Designing a minibinder for a deazaflavin-dependent oxidoreductase

The target is a nitroreductase family deazaflavin-dependent oxidoreductase from a Chloroflexota bacterium, or possibly one domain of it.

Target sequence: MALAGDLEAVLREARELDLTTTGRVTGGPHTVELWFAYQDGHVYFLSGVSSQGRPTDWYRNLRARPSASLRVKDRDIAVEATPFDAPEAADAFVMGLFRRKYGARTVNTWYRGSPHFPVRLRVVG

The starting 64-residue minibinder: MEPFTPAEKEDVIDIAREFLRTGKLAPAVTAGFGTPRDGDSDAARRAFDDAEDLLRDQLRRALQ

A model of the two together, with the target as the first chain:
Amino acid sequence: MALAGDLEAVLREARELDLTTTGRVTGGPHTVELWFAYQDGHVYFLSGVSSQGRPTDWYRNLRARPSASLRVKDRDIAVEATPFDAPEAADAFVMGLFRRKYGARTVNTWYRGSPHFPVRLRVVG
Amino acid sequence: MEPFTPAEKEDVIDIAREFLRTGKLAPAVTAGFGTPRDGDSDAARRAFDDAEDLLRDQLRRALQ
């Protein structure tokens, strides 16, 4: 129990994490630093989309291989991308988490009315 | 798609002004495009360009 509670504290306190996905073409690791939100055993992202409509490589990698890992501070955490329970409410839910964590000013500037994808990862454990 | 409120328009303009002053978009890159950690400078440039395009589009919307 102590280890799980310690991990939750790290996930609640950290501002950024490193996400490592498996390259869908290369099969090798691809690591990016990202903002994230954590709630109830799940990690959430808002994936950007280019002006040409292209999803990020890490988003496409997760679609191809849902198993991934996170590094938060000095902790390595296994995760698995999973569908949202209520897909029609997913964007508002993750946007709300991000606004509370990073501030409405910044999140609204980057995400309101722009293309993006909410993403949910379950912490494997 | 909801239009920006007047306060949100001011926030977009302020963030764009800060970008013009500093040349930095690190929050936008890390927020959703991802800052590469593997030393891939081409990926880093693409993520920066995507974030700049995003800010430009949001500014256009804010200014109508």
């Amino acid at each position: 129990m102590a280890l799980a509670g310690d991990l939750e504290a790290v996930l609640r306190e950290a501002r950024e994490l490193d996400l490592t996905t498996t390259g869908r073409v290369t099969g090798g690791p691809h690591t990016v630093e990202l903002w994230f939100a954590y709630q109830d055993g799940h990690v959430y992202f808002l994936s950007g989309v280019s002006s040409q409509g292209r999803p990020t490589d890490w988003y496409r990698n997760l679609r191809a291989r849902p198993s991934a890992s996170l590094r938060v501070k000095d902790r390595d955490i296994a995760v698995e991308a999973t569908p949202f329970d209520a897909p029609e409410a997913a964007d508002a839910f993750v946007m709300g988490l991000f606004r509370r964590k990073y501030g409405a000013r910044t999140v609204n500037t980057w995400y309101r009315g722009s293309p993006h994808f909410p993403v949910r990862l379950r912490v494997v454990g | 798609m909801e239009p920006f409120t007047p306060a949100e328009k001011e926030d977009v303009i302020d963030i764009a002004r800060e970008f013009l002053r500093t040349g930095k978009l690190a929050p936008a890159v890390t927020a959703g495009f991802g800052t590469p950690r593997d030393g891939d400078s081409d990926a880093a440039r693409r993520a920066f360009d995507d974030a700049e395009d995003l800010l430009r589009d949001q500014l256009r919307r804010a200014l109508q």

The site on the target includes a strand edge around T31 to W35, a stretch from G48 to R60, and a helix and loop from R105 to S114. Nothing here is measured in a lab: structures and outcomes alike are computed. Each mutant is made from, and compared with, the best design so far, called the parent sequence.

1. M1S/F33N changes a binder loop residue that rests on target G113 and a helix 2 residue that lies against target G48 and V49. With both edits present, the binder's hold is predicted to loosen sharply. The mutant cannot be placed reliably on the target. Trading an aromatic ring for a small polar amide may cost packing, though the two edits cannot be separated.

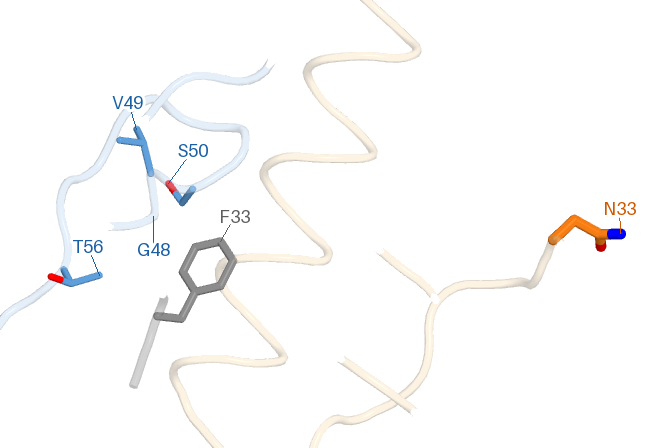
F33N laid onto the parent's pose, with the old side chain gray, the new one orange, and target G48, V49, S50 and T56 blue. These views use one predicted model apiece and draw its polar contacts as dashes; a bond that most other predictions lack is treated as absent in the text.

2. T30V/L55G edits the binder's T30, which touches target E33, L34 and W35, and its L55, which meets target W110 from helix 3. Predicted affinity goes far down, and no trustworthy bound structure emerges. Valine lacks threonine's hydroxyl, while glycine removes a hydrophobic side chain and tends to weaken helices, so either could contribute.

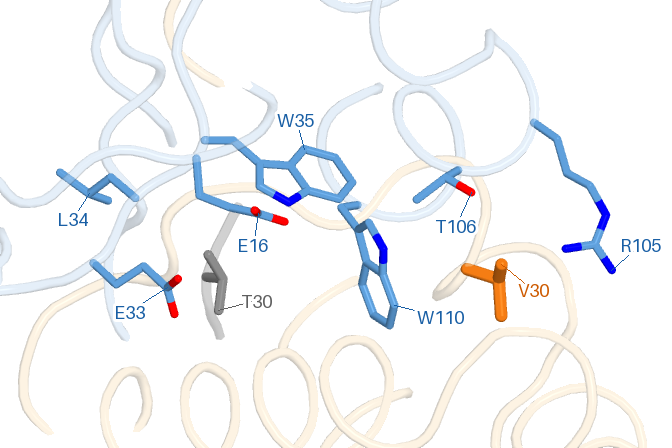
T30V laid onto the parent's pose, with target residues including E33, L34 and W35.

3. F33M replaces the binder's ring beside target G48 and V49. Put simply, it is predicted to make the binder stick more tightly, and the mutant becomes the parent sequence. Methionine keeps that packing and the backbone hydrogen bond to target W58. Binder A31 gains a backbone bond with target W35, while binder R37 loses touch with target V32. A flexible side chain may let helix 2 settle a little differently.

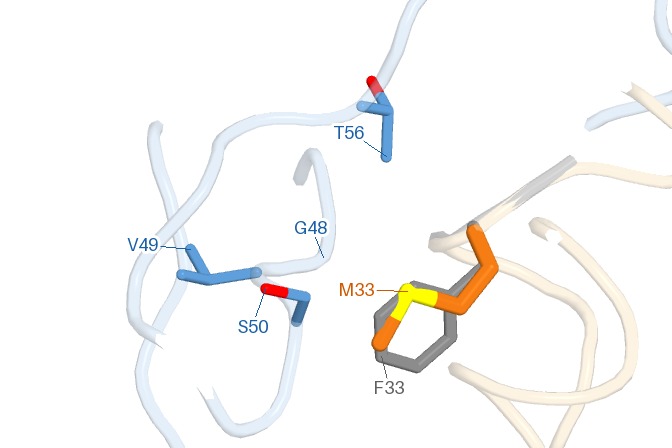
F33M beside target G48, V49, S50 and T56.

4. Consider L55H, at the binder leucine that leans on target W110. Relative to the parent sequence, modelled affinity is greatly lowered, with no dependable pose to inspect. This single edit suggests that the tryptophan prefers a nonpolar neighbor here to a polar ring.

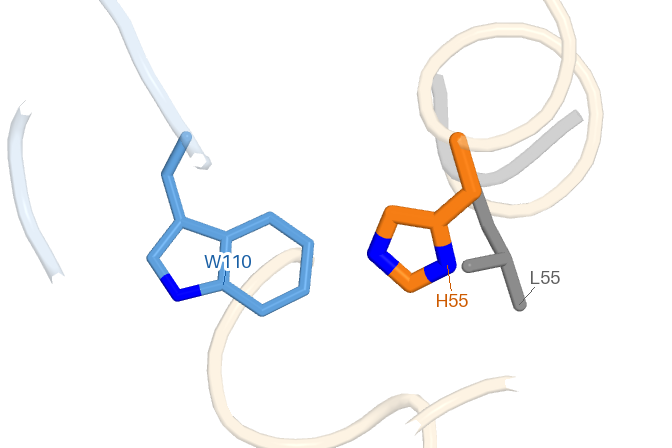
L55H beside target W110.

5. I15A/D38S trims a binder helix 1 residue touching target W110 and replaces a strand residue that grazes target T31. Taken together, the edits appear to favor binding in the prediction, and both are carried forward. Binder A15 still reaches W110, and S38 makes a backbone hydrogen bond with T31, although binder R37 stops packing against target D18. Better strand pairing is a plausible reason, but neither edit is tested alone.

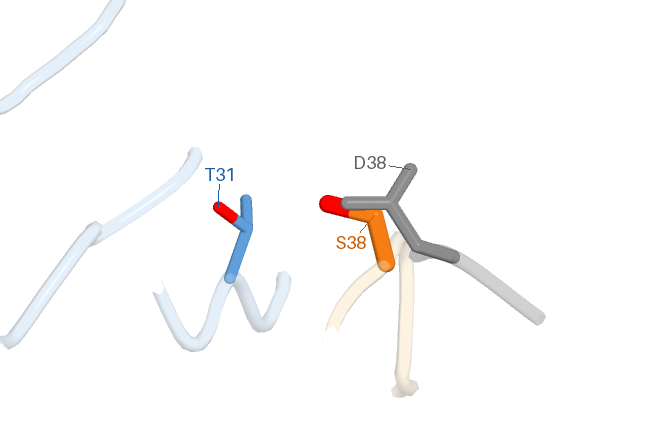
D38S beside target T31.

6. A28F enlarges a binder helix 2 alanine nestled against target W35 and W110. The computed verdict is that it seems to hurt binding badly. The ring keeps both contacts and adds target T106, and binder S38 gains a hydrogen bond to target T31. These contacts do not explain the loss, though the space may be too tight for a ring.

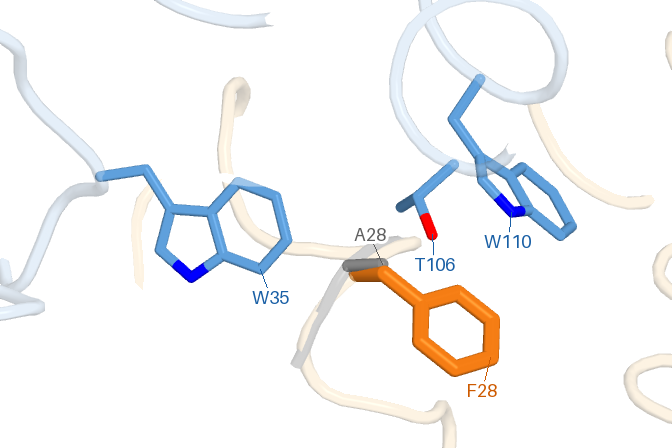
A28F among target W35, T106 and W110.

7. D11E/D53N alters two binder aspartates: D11 in helix 1 forms a salt bridge with target R105, and D53 in helix 3 hydrogen-bonds to target S51. With both edits present, the binder's grip is expected to stay about the same, so the parent sequence stands. The longer E11 keeps the bridge and reaches target T106, T109 and W110, while N53 has no lasting contact. Gains and losses may cancel, or both may matter little.

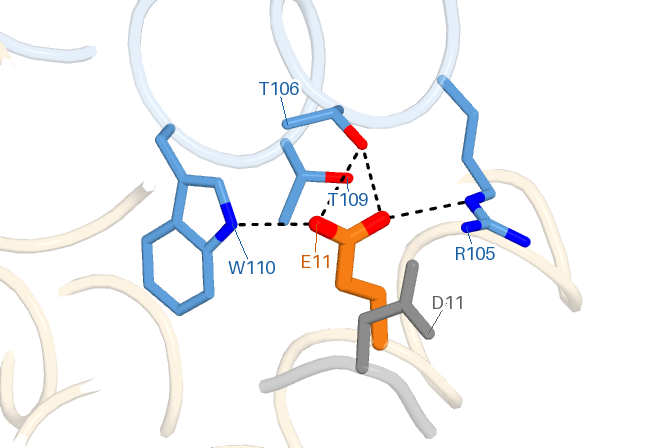
D11E with target R105, T106, T109 and W110.

8. M33F/R46E restores the binder's ring by target G48 and V49 and reverses a helix 3 charge. Binder R46 pairs with target D57 but also sits near target R24 and R54. Predicted affinity goes up, and this mutant becomes the parent sequence. E46 forms salt bridges with target R54 and R60, F33 keeps methionine's contacts, and binder D40 now meets target T26. Turning repulsion into attraction is the likely reason, given that methionine was preferred earlier, but R46E is not isolated.

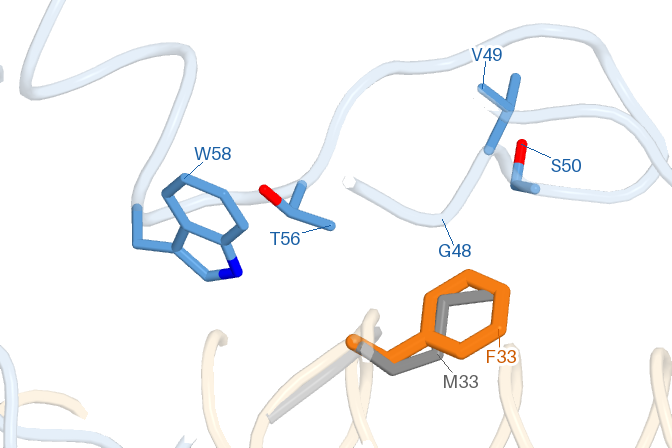
M33F with target G48, V49, S50, T56 and W58.

9. A7S/L54Y changes the binder's A7, against target R105 in the parent, and its helix 3 residue L54, against target W110. Put simply, the binder is predicted to stick far less tightly. Both new residues add hydrogen bonds, and Y54 also reaches target S114, yet binder S38 loses its backbone bond with target T31. The bulky tyrosine might shift the binder off its strand pairing, though serine may share the blame.

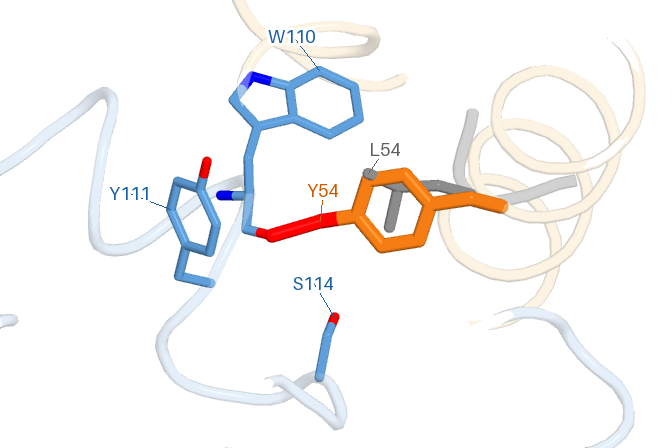
L54Y with target W110, Y111 and S114.

10. Consider D53A, at a binder residue that now only brushes target S51. Computed affinity is neither appreciably raised nor lowered, and the edit is not kept. Alanine makes no stable target contact, which suggests that this position is peripheral.

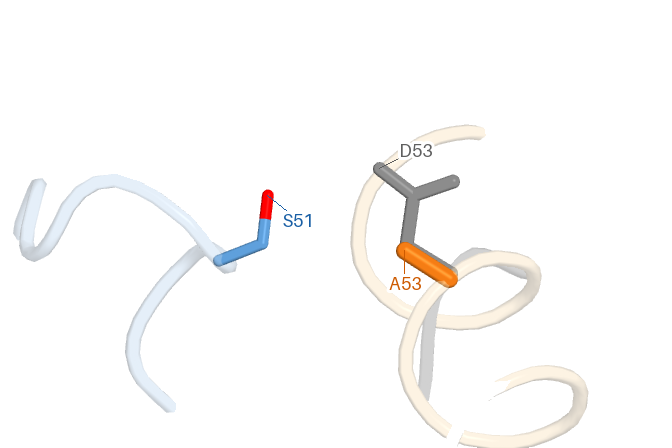
D53A near target S51.

11. G32M adds a side chain to a binder helix 2 glycine whose backbone hydrogen-bonds to target G48 and Y111. Taken on its own, it appears to strongly disfavor predicted binding. Methionine presses against both residues but loses the Y111 bond, and binder A31 loses its backbone bond with target W35. Glycine probably allows a close approach that a long side chain obstructs.

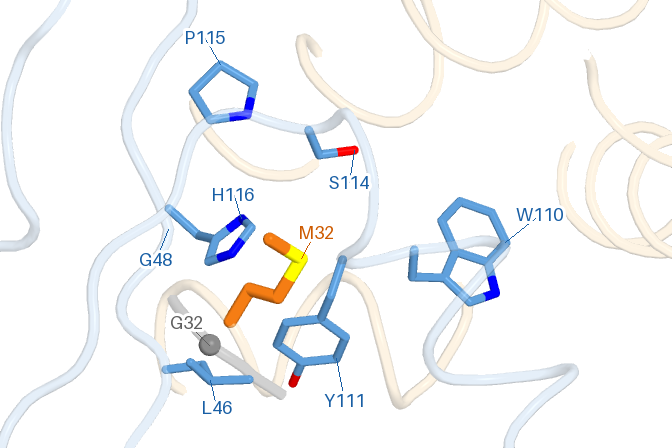
G32M among target residues including L46, G48, W110 and Y111.

12. A15I/D40K restores the binder's isoleucine by target W110 and flips the charge of a loop residue lying on target T26 and H30. In the prediction, the pair seems to hurt binding severely. I15 still touches W110, but K40 finds no steady partner. The binder also loses the S38 backbone bond to target T31 and the E46 bridge to target R60. A released loop, extra bulk at position 15, or both could be responsible.

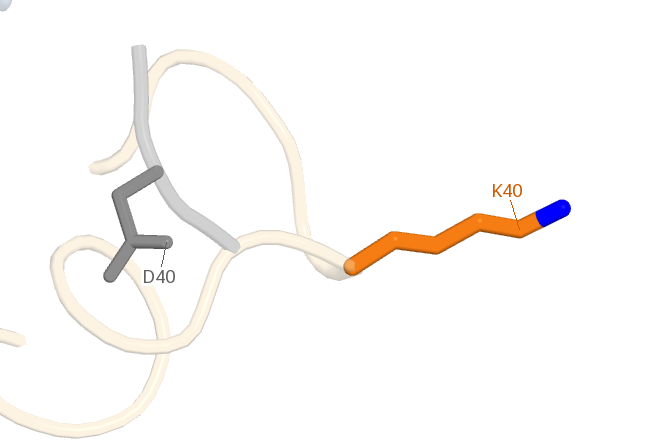
D40K with the parent laid onto the new pose, and no target residue close enough to draw.

13. E8K/E46A removes two binder glutamates: E8 in helix 1 touches target T109 and pairs with R112, while E46 pairs with target R54 and R60. With these edits present, the binder's hold is expected to loosen greatly. No reliable pose is found. The likely cause is lost charge complementarity at two arginine patches, in unknown proportions.

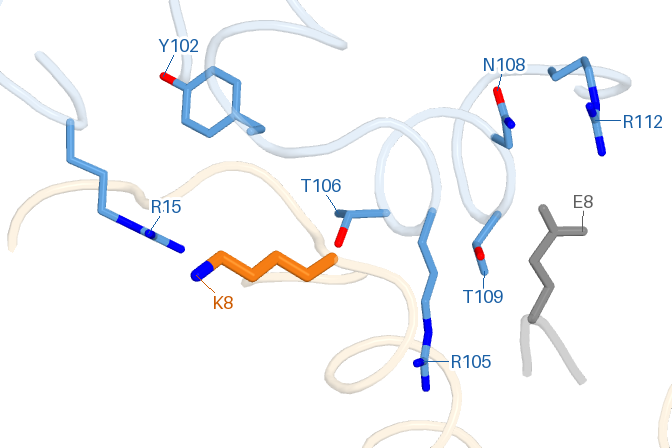
E8K laid onto the parent's pose, with target residues including R105, T109 and R112.

14. F33I puts a branched side chain where the binder's ring covers target G48 and V49. Predicted affinity goes down steeply. Isoleucine keeps G48 and the backbone bond to target W58 but misses V49, and binder D50 loses its bridge to target R54. Since methionine and phenylalanine both serve here, the position seems to need reach as well as hydrophobicity.

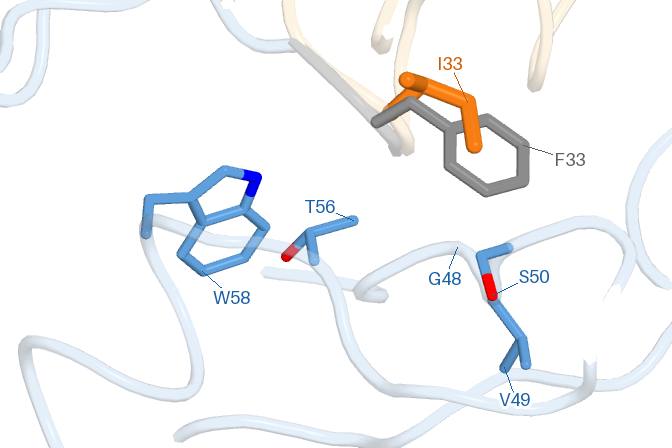
F33I with target G48, V49, S50, T56 and W58.

15. F4K/G34E charges two binder loop residues: F4 rests on target T109, and G34 skims target V32, E33, L34 and W58. Put simply, the modelled binder sticks much less tightly, and its placement is too uncertain to read contacts from. Lysine may forfeit the ring's packing, or glutamate may crowd the target strand near its acidic E33.

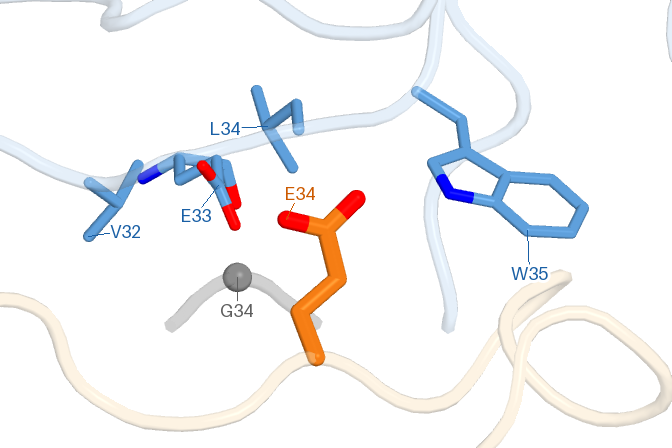
G34E laid onto the parent's pose, beside target V32, E33, L34 and W35.

16. Consider E10L/D50P. Binder E10 has only a glancing contact with target R105, while binder D50 touches target S50 and pairs with R54. Relative to the parent sequence, predicted affinity is much lowered. L10 has no consistent contact, and P50 keeps S50 but not the salt bridge. Backbone bonds to target T31 and W35 also disappear, perhaps because proline distorts helix 3, although E10L cannot be ruled out.

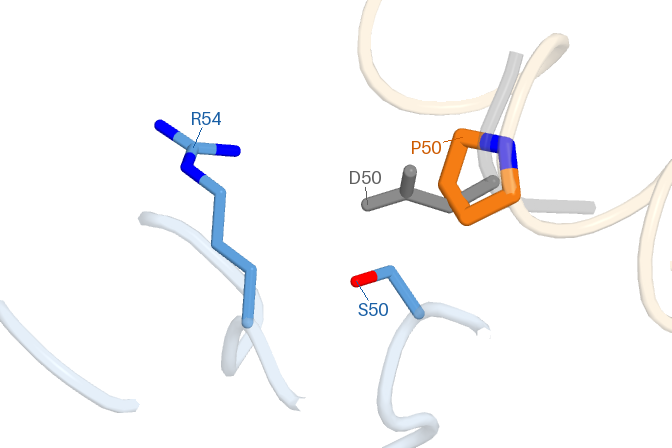
D50P with target S50 and R54.

17. A7Y/R61A enlarges the binder's helix 1 alanine beside target R105 and shortens a helix 3 arginine that only just reaches target R112 and G113. Taken as a pair, the edits appear to heavily disfavor computed binding. With no credible pose, the cause stays open: tyrosine may not fit, or the arginine may matter more than its light contacts imply.

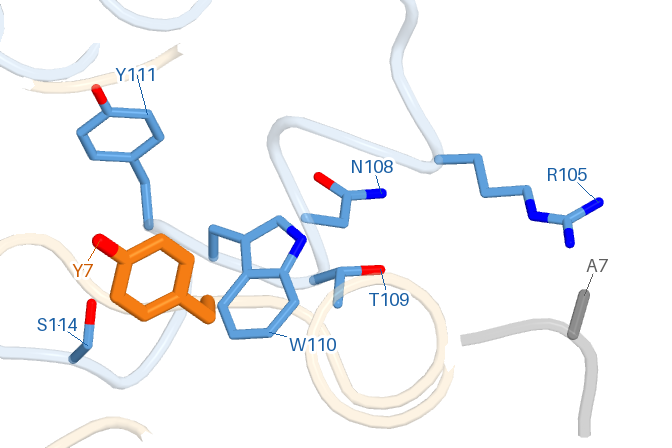
A7Y laid onto the parent's pose, with target residues including R105, N108 and T109.

The best design is mutant 8, which is predicted to bind far better than the start. It carries I15A, D38S and R46E, with position 33 back at phenylalanine.

Final sequence: MEPFTPAEKEDVIDAAREFLRTGKLAPAVTAGFGTPRSGDSDAAREAFDDAEDLLRDQLRRALQ

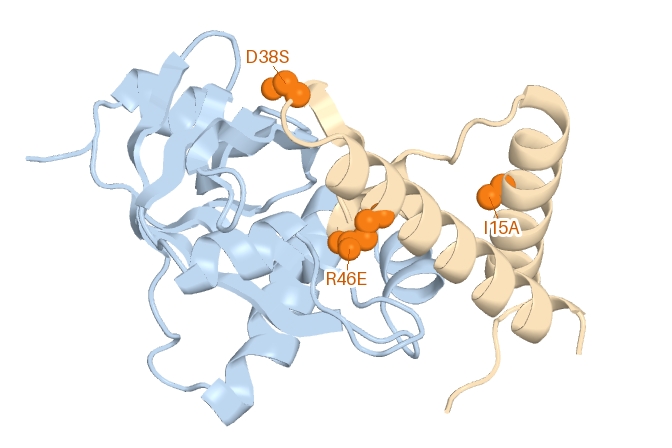
The final complex, with the target pale blue, the binder pale orange, and side chains that differ from the start as orange spheres.

The predictions favor a binder that brings its backbone close to this target. Binder A31, G32, T35, R37 and S38 form backbone hydrogen bonds with target W35, G48, E33 and T31. Position 32 does better as glycine than as methionine, and position 33 wants phenylalanine or methionine, hydrophobic and long enough to cover target G48 and V49.

Around target W110, they favor modest nonpolar side chains: binder alanines at 15 and 28, valines at 12 and 29, and leucines at 54 and 55. Facing the target's arginines, they favor acids, with binder E2 and E8 at R112, D11 at R105, E46 at R54 and R60, and D50 at R54. Much of this rests on modelled contacts or paired edits, so individual contributions are uncertain. Binder position 53 tolerates change.

The clearest things to avoid in the binder are bulk at 28 or 32, isoleucine at 33 and histidine at 55. Paired edits also caution against proline in helix 3, lysine at 40, and removing the acids that face the target's arginines.